A tryptophan on a loop, surrounded by side chains from both antibody chains, is the landmark of this site on a Bet v1-like protein from leotiomyceta. The binder is an antibody Fv. All structures and outcomes here are computational predictions, and none comes from an assay.

Target sequence: MDSASASANRVTGVGWNVNPIEHPMTAAWSLPIEDSEFRSLIRGFQPEAMEDRWMCCTDGPDQQGSIVVHIYRSWTRKEQFQLKAKALTVDGEAGGNGTSGAEITEIKWDRGSEPNEVAEPQAKDLAAMVCRYVLGCKLEAWP

Starting design: VH: QVQLQESGPGLVKPSETLSLTCTVSGFSYSDYEDHWVRQAPGKGLEWLGVISSNGKTYYNTPFTSRLTISVDTSKNQFSLKLSSVTAADTAVYYCAREDLSTEMHWGQGTLVTVSS VL: EIVLTQSPDFQSVTPKEKVTITCRASQSVRKLLHWYQQKPDQSPKLLIKHASELASGIPSRFSGSGSGTDFTLTINSLEAEDAATYYCQQAAKHPLTFGQGTKLEIK

The two are predicted to dock like this:
Amino acid sequence: MDSASASANRVTGVGWNVNPIEHPMTAAWSLPIEDSEFRSLIRGFQPEAMEDRWMCCTDGPDQQGSIVVHIYRSWTRKEQFQLKAKALTVDGEAGGNGTSGAEITEIKWDRGSEPNEVAEPQAKDLAAMVCRYVLGCKLEAWP
Amino acid sequence: QVQLQESGPGLVKPSETLSLTCTVSGFSYSDYEDHWVRQAPGKGLEWLGVISSNGKTYYNTPFTSRLTISVDTSKNQFSLKLSSVTAADTAVYYCAREDLSTEMHWGQGTLVTVSS
Amino acid sequence: EIVLTQSPDFQSVTPKEKVTITCRASQSVRKLLHWYQQKPDQSPKLLIKHASELASGIPSRFSGSGSGTDFTLTINSLEAEDAATYYCQQAAKHPLTFGQGTKLEIK
């Protein structure tokens, strides 16, 4: 039973034999998220059965509070997305509050091959679906 | 846009093998899951099985001894073989491709009649 | 195997009325439940994915709700073209399963 520890709840991706994005594209994304959503991105997702479809693990946070979320298709083990996110710091405030939210700042995805390439809006919508339905994020700032 | 088209014989004799191919065009992702679903005349939808783009399969329990699904990613095709058919296998057979958003893209369906 | 039970099996409905169709799963499917419309001699058409998300190109009079085991498809202000058979389908566990269907006819 490992539900009592934060380190026991975080998915590490150890032993996953994964394949990188075949045709990477990168775009900026300015998507505010709450602290709870940032923690959910860090926690990741371990599939428990073949039909769970996704597996996610996260590098970081680094010293600047930045993370890289890796999103894989569980059946094929192919990486479909990387999301960069960072904790937002409120400087200069009395009380030294630390972070007050976070932001997804970048998406990397597989553009595919001509003539059926994946556009940036399509990639963002799909990544948002994974964040909402697999990682438990609301993503209220994304339509 | 994404299009799926079933092809194969519409008439199969009892005890023989039903064989269908689905050809896909207009699909953007290299990672997908391909399904076969059938519908007997006047009846509901029955899921037969799935194959991932890397060849991993799952077959619905009643069909595990008779069903083979295969994929040829270089041709954007996947296929169905159902052995030892009987009149109970008469149905419209649909192919479908599941994209990453879990949306299914369906073919038009093809009626296969099992009759002597 | 997750059994999906729809209600009603059949309904004859007057245009412009609200229609509600339910789907009950034998165990939780979370939000991994989809709704399809099927007209005679056509393949199934996706209406709602993930319980409540309207599929591309589907009129806003269609909506879905629910999570876990109890789900509802609603058609606000029924139109004649909505005469069809409606199926729920779960995507949470293999084998994937469909409800038995609900046939809507226009009076």

The prefixes H: and L: mark the binder's heavy and light chains, each numbered sequentially; target residues have no prefix. The landmark tryptophan is W75. Each round is compared with the reference, the best design so far.

## Round 1

In CDR-H2, H:N54 hydrogen-bonds to the W75 backbone and touches T76, while H:K56 lies against W75. Does changing N to D at position H:54 and K to P at position H:56 favour binding or disfavour it?

Prediction: Disfavours it, so the reference stays. Both residues keep their packing, but the hydrogen bond disappears, probably because aspartate lacks asparagine's donor group. Proline may also constrain the loop.

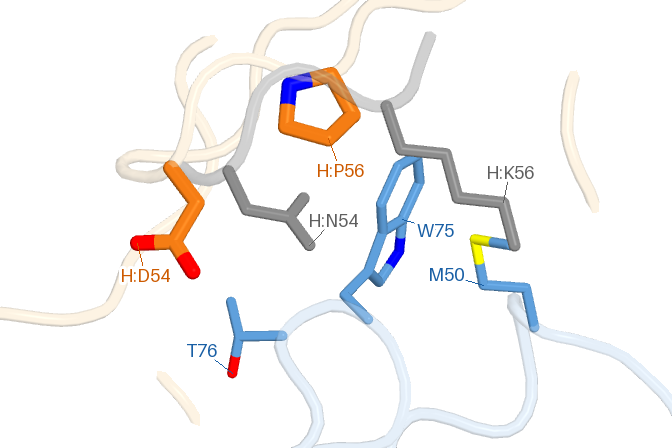
H:N54 to D and H:K56 to P near M50, W75 and T76, with old side chains gray, new ones orange and target residues blue. Dashes in these pictures mark polar contacts in a single prediction; some don't hold up in repeat predictions, and the text doesn't count them.

## Round 2

In CDR-H1, H:S28 hydrogen-bonds to the N116 backbone; H:D31 touches R73 and K78 and hydrogen-bonds to T76 and Q80. What do S to R at position H:28 and D to H at position H:31 do to predicted affinity?

Prediction: They reduce it greatly, and neither is kept. The new residues cannot be placed reliably, so their contacts are unknown. Removing an acid beside two basic target residues is a plausible cost.

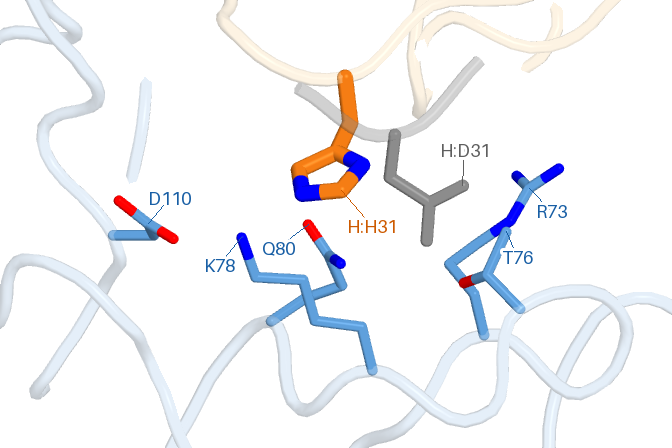
H:D31 to H, with R73, T76, K78, Q80 and D110.

## Round 3

H:S30 grazes K78 and D110, while H:E33 forms a salt bridge with R73 and touches W75. With S to D at position H:30 and E to Y at position H:33, both in CDR-H1, would the binder hold on more firmly?

Prediction: Yes, more firmly, and this becomes the reference. H:D30 forms a salt bridge with K78. H:Y33 rests against R53 and W75 and hydrogen-bonds to the M50 backbone, while H:D31 takes over the R73 bridge. Added charge pairing and packing may both contribute.

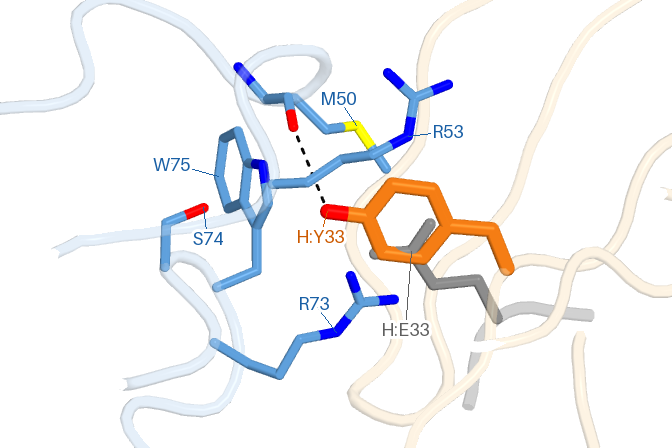
H:E33 to Y among M50, R53, R73, S74 and W75.

## Round 4

H:L100 in CDR-H3 nestles among W54, R73, Q80 and L126; L:H50 in CDR-L2 meets M129 and Y133. Do L to Y at position H:100 and H to M at position L:50 favour binding or disfavour it?

Prediction: Neither, it seems, and the reference stands. H:Y100 keeps those neighbours and hydrogen-bonds to Q80 and, through its backbone, Y133. L:M50 loses M129, so gains and losses may cancel.

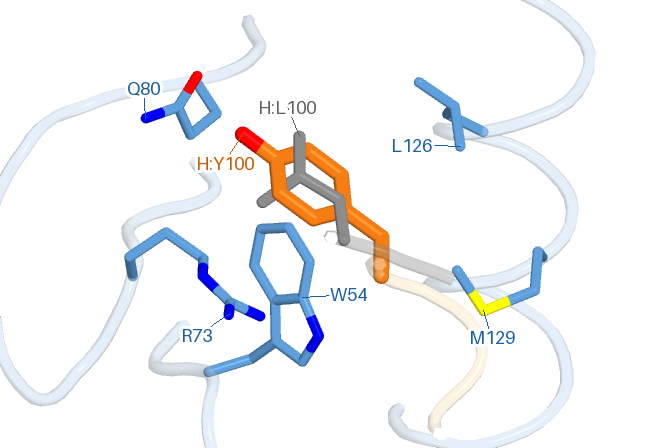
H:L100 to Y among W54, R73, Q80, L126 and M129.

## Round 5

The backbone of H:S28 hydrogen-bonds to N116, and H:K56 leans on W75. Would S to L at position H:28 and K to M at position H:56 make the binder hold more firmly?

Prediction: No, about as firmly, so neither is kept. H:L28 trades the hydrogen bond for packing against N116. H:M56 still meets W75, suggesting that lysine's hydrocarbon stem matters more here than its charge.

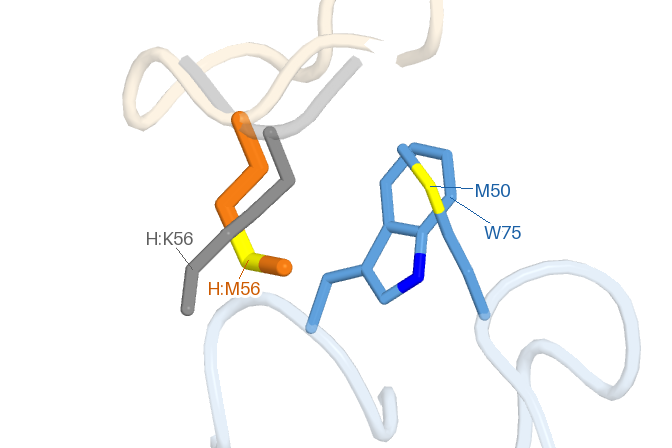
H:K56 to M beside M50 and W75.

## Round 6

In CDR-H3, H:D99 only brushes R73, while H:L100 contacts W54, R73, Q80 and L126. Is binding favoured or disfavoured by D to Y at position H:99 and L to W at position H:100?

Prediction: Disfavoured, leaving the reference unchanged. H:Y99 finds no lasting contact. H:W100 reaches V118 but gives up R73 and Q80, and H:Y29 loses L126. The double ring may be too bulky for a space that accepts leucine or tyrosine.

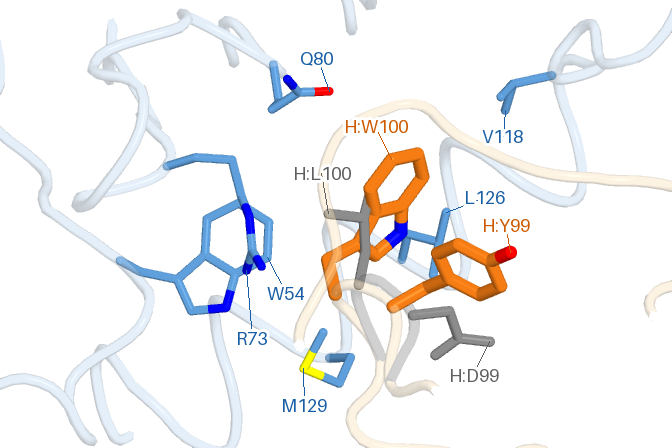
H:D99 to Y and H:L100 to W, with W54, R73, Q80, V118, L126 and M129.

## Round 7

H:S53 in CDR-H2 scarcely reaches T76, and L:A92 in CDR-L3 skims E51. What happens to predicted affinity with S to I at position H:53 and A to K at position L:92?

Prediction: It rises, and both replacements carry forward. H:I53 settles against T76 in place of H:N54, and H:D30 gains a hydrogen bond to Q80. L:K92 still only skims E51. Nonpolar packing is a likely reason, though lysine's longer-range attraction to the acid could help.

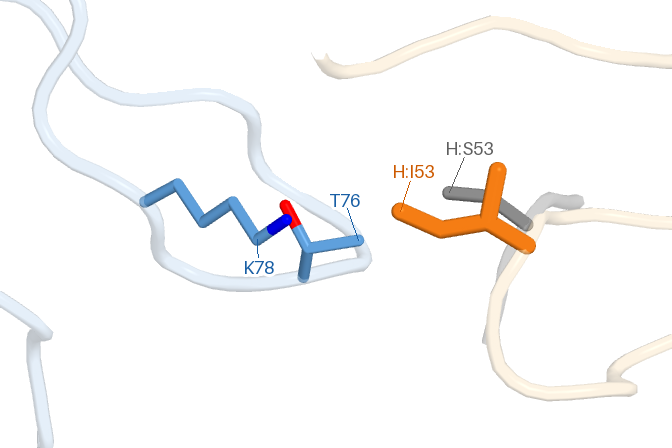
H:S53 to I beside T76 and K78.

## Round 8

H:E98 in CDR-H3 forms a salt bridge with R53, and L:E53 in CDR-L2 grazes Y133. Given E to D at position H:98 and E to M at position L:53, would the binder hold more firmly?

Prediction: No, far less firmly, and the reference stays. The bridge survives and L:M53 packs against Y133, but H:I53 loses T76, H:T102 loses R53 and H:D30 loses its Q80 bond. The shorter acid may keep its partner only by shifting the heavy chain.

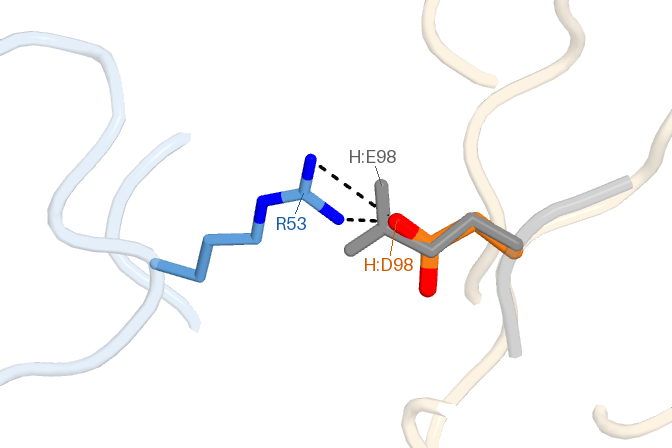
H:E98 to D beside R53.

## Round 9

H:Y32 in CDR-H1 has marginal contact with R73, as L:K93 in CDR-L3 does with E51. Do Y to H at position H:32 and K to Y at position L:93 favour binding or disfavour it?

Prediction: They disfavour it and are dropped. H:H32 has no stable contact, L:Y93 remains marginal, and H:D30 loses its Q80 bond but also an unfavourable approach to D110. These contacts do not clearly explain the decline.

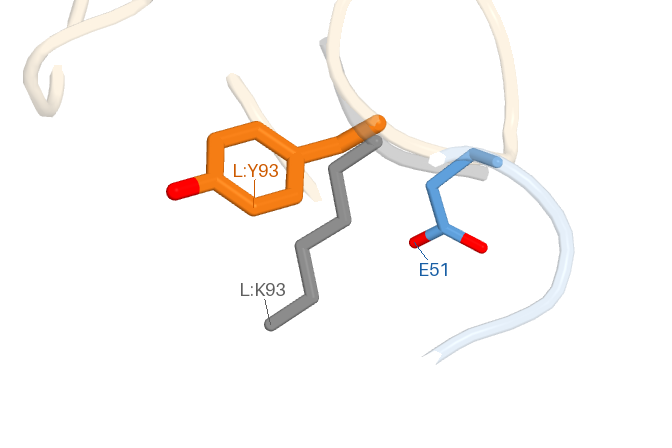
L:K93 to Y beside E51.

## Round 10

H:T102 in CDR-H3 rests on R53, which L:L96 in CDR-L3 just brushes. What do T to S at position H:102 and L to T at position L:96 do to predicted affinity?

Prediction: They leave it about the same, and the reference stands. H:S102 only grazes M129, L:T96 makes no steady contact, and L:K31 loses Y133. The lost contacts apparently contribute little.

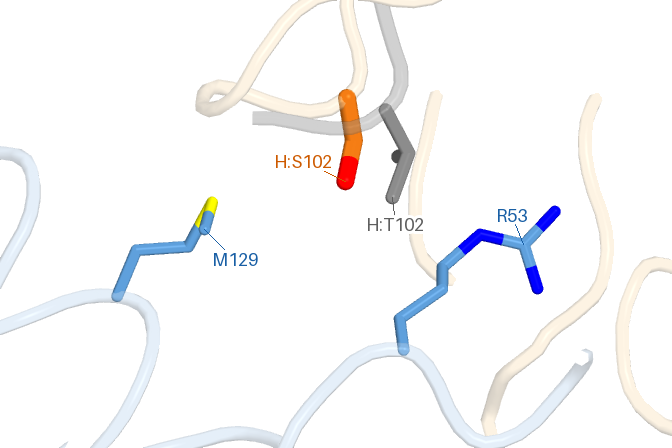
H:T102 to S, with R53 and M129.

## Round 11

H:S101 in CDR-H3 lightly touches L126 and M129, and L:E53 skims Y133. Would the hold be firmer with S to W at position H:101 and E to W at position L:53?

Prediction: No, much weaker, so neither is kept. H:W101 packs against Q122 and L126; L:W53 meets R132 and hydrogen-bonds to Y133. However, H:Y29 loses L126 and H:D30 its Q80 bond, suggesting that the added bulk displaces more useful contacts.

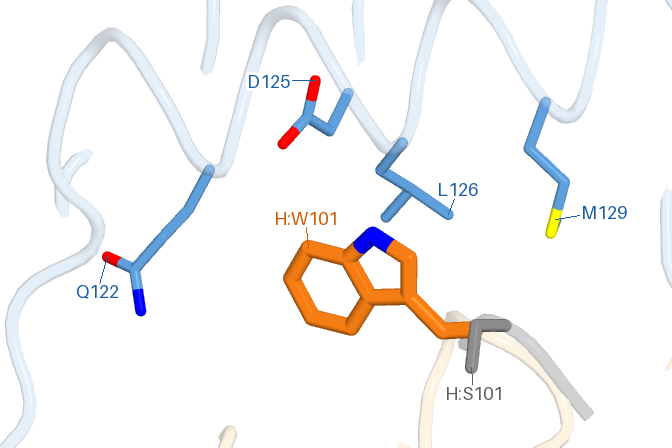
H:S101 to W near Q122, D125, L126 and M129.

## Round 12

H:S28 bonds to N116 through its backbone, while H:Y33 touches M50, R53 and W75 and hydrogen-bonds to the M50 backbone. Do S to T at position H:28 and Y to L at position H:33 favour binding or disfavour it?

Prediction: They favour it, giving a new reference. H:T28 keeps the backbone bond, H:L33 retains only W75, and H:F27 gains E117. Leucine may fit W75 more comfortably, or threonine may steady the loop; the two effects cannot be separated.

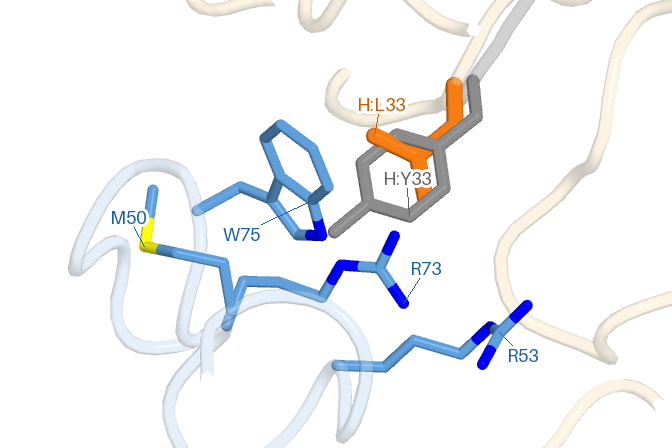
H:Y33 to L among M50, R53, R73 and W75.

## Round 13

H:Y29 in CDR-H1 lies against V118 and L126, while L:K93 hardly reaches E51. How does predicted affinity respond to Y to L at position H:29 and K to T at position L:93?

Prediction: It falls sharply, and the reference stays. H:L29 only brushes V118, and its neighbours lose hydrogen bonds to N116 and Q80. L:T93 remains peripheral. Leucine probably lacks the reach to anchor CDR-H1 on this hydrophobic patch.

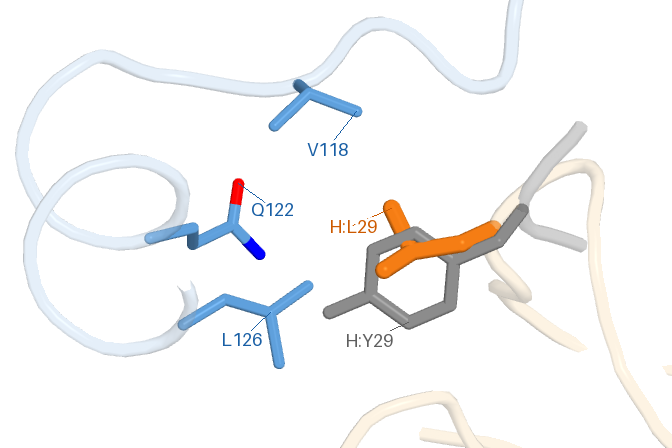
H:Y29 to L near V118, Q122 and L126.

## Round 14

H:S52 in CDR-H2 sits against W75, and L:R30 in CDR-L1 grazes D52. With S to E at position H:52 and R to K at position L:30, would the binder hold more firmly?

Prediction: No, far less firmly, and both are dropped. H:E52 still touches W75, but H:V50 and H:K56 no longer do, and L:K30 has no lasting contact. The longer, charged side chain likely disrupts the packing around the tryptophan.

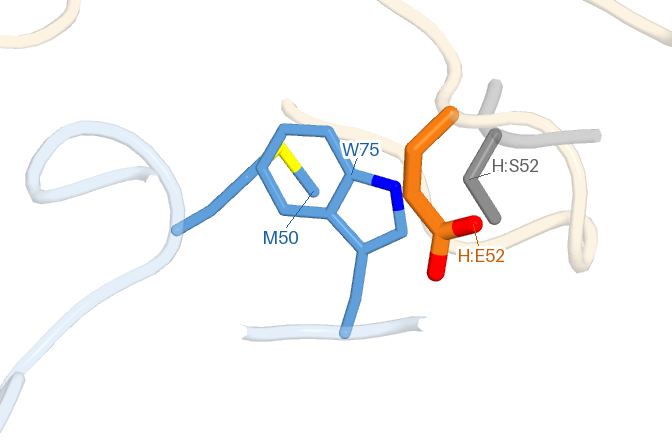
H:S52 to E beside M50 and W75.

## Round 15

H:L33 and H:S52 both flank W75. Is binding favoured or disfavoured by L to W at position H:33 and S to K at position H:52?

Prediction: Strongly disfavoured, so the reference stands. Both still meet W75, and H:W33 adds R53, but CDR-H1 loses hydrogen bonds to T76 and Q80. Two enlarged side chains probably overcrowd this spot.

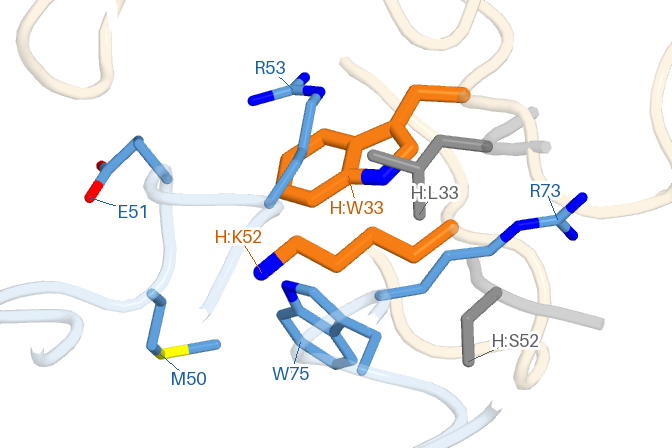
H:L33 to W and H:S52 to K, with M50, E51, R53, R73 and W75.

## Round 16

H:L33 presses against W75, and L:E53 has faint contact with Y133. What do L to N at position H:33 and E to R at position L:53 do to predicted affinity?

Prediction: They reduce it and are not kept. H:N33 merely grazes R73 and W75. L:R53 hydrogen-bonds to the P143 backbone but brings positive charge near R132. Lost packing and repulsion may both contribute.

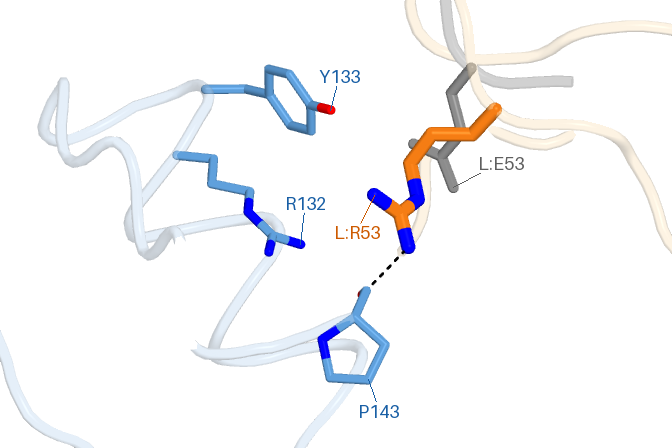
L:E53 to R near R132, Y133 and P143.

## The resulting design

The overall best is the round 12 design, predicted to bind far better than the start, with a confidently modelled interface. It carries the replacements H:T28, H:D30, H:L33, H:I53 and L:K92.

Final design: VH: QVQLQESGPGLVKPSETLSLTCTVSGFTYDDYLDHWVRQAPGKGLEWLGVISINGKTYYNTPFTSRLTISVDTSKNQFSLKLSSVTAADTAVYYCAREDLSTEMHWGQGTLVTVSS VL: EIVLTQSPDFQSVTPKEKVTITCRASQSVRKLLHWYQQKPDQSPKLLIKHASELASGIPSRFSGSGSGTDFTLTINSLEAEDAATYYCQQAKKHPLTFGQGTKLEIK

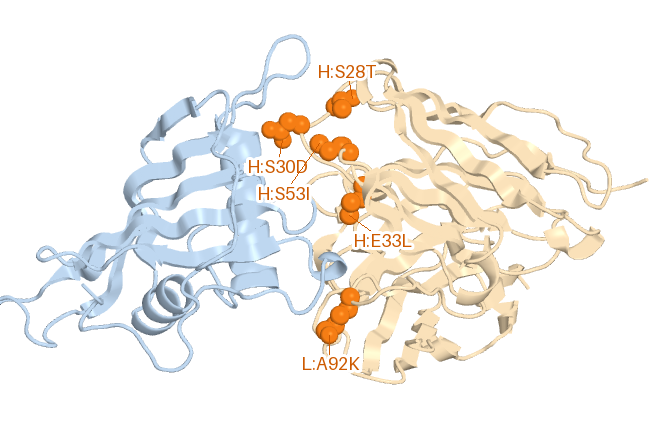
The whole final complex, with the target pale blue, the binder pale orange and side chains that differ from the start as orange spheres.

## What this target wants

Because replacements come in pairs, preferences at single positions are inferences. The predictions favour a snug enclosure for W75: a medium-sized nonpolar residue at H:33 and a small one at H:52, supported by H:V50, H:K56 and L:H94. Nearby, they favour a hydrogen-bond donor at H:54 and nonpolar packing from H:53 onto T76.

Acids suit the target's basic and polar residues, with H:D30 beside K78 and Q80, H:D31 paired with R73, and the longer H:E98 reaching R53. The hydrophobic patch around L126 appears to want an aromatic ring at H:29 and leucine or tyrosine at H:100.

The predictions argue against long charged residues at H:52, tryptophan at H:100 or H:101, and positive charge near R132. Extra bulk is best avoided wherever it gains contacts by loosening CDR-H1 or the packing around W75.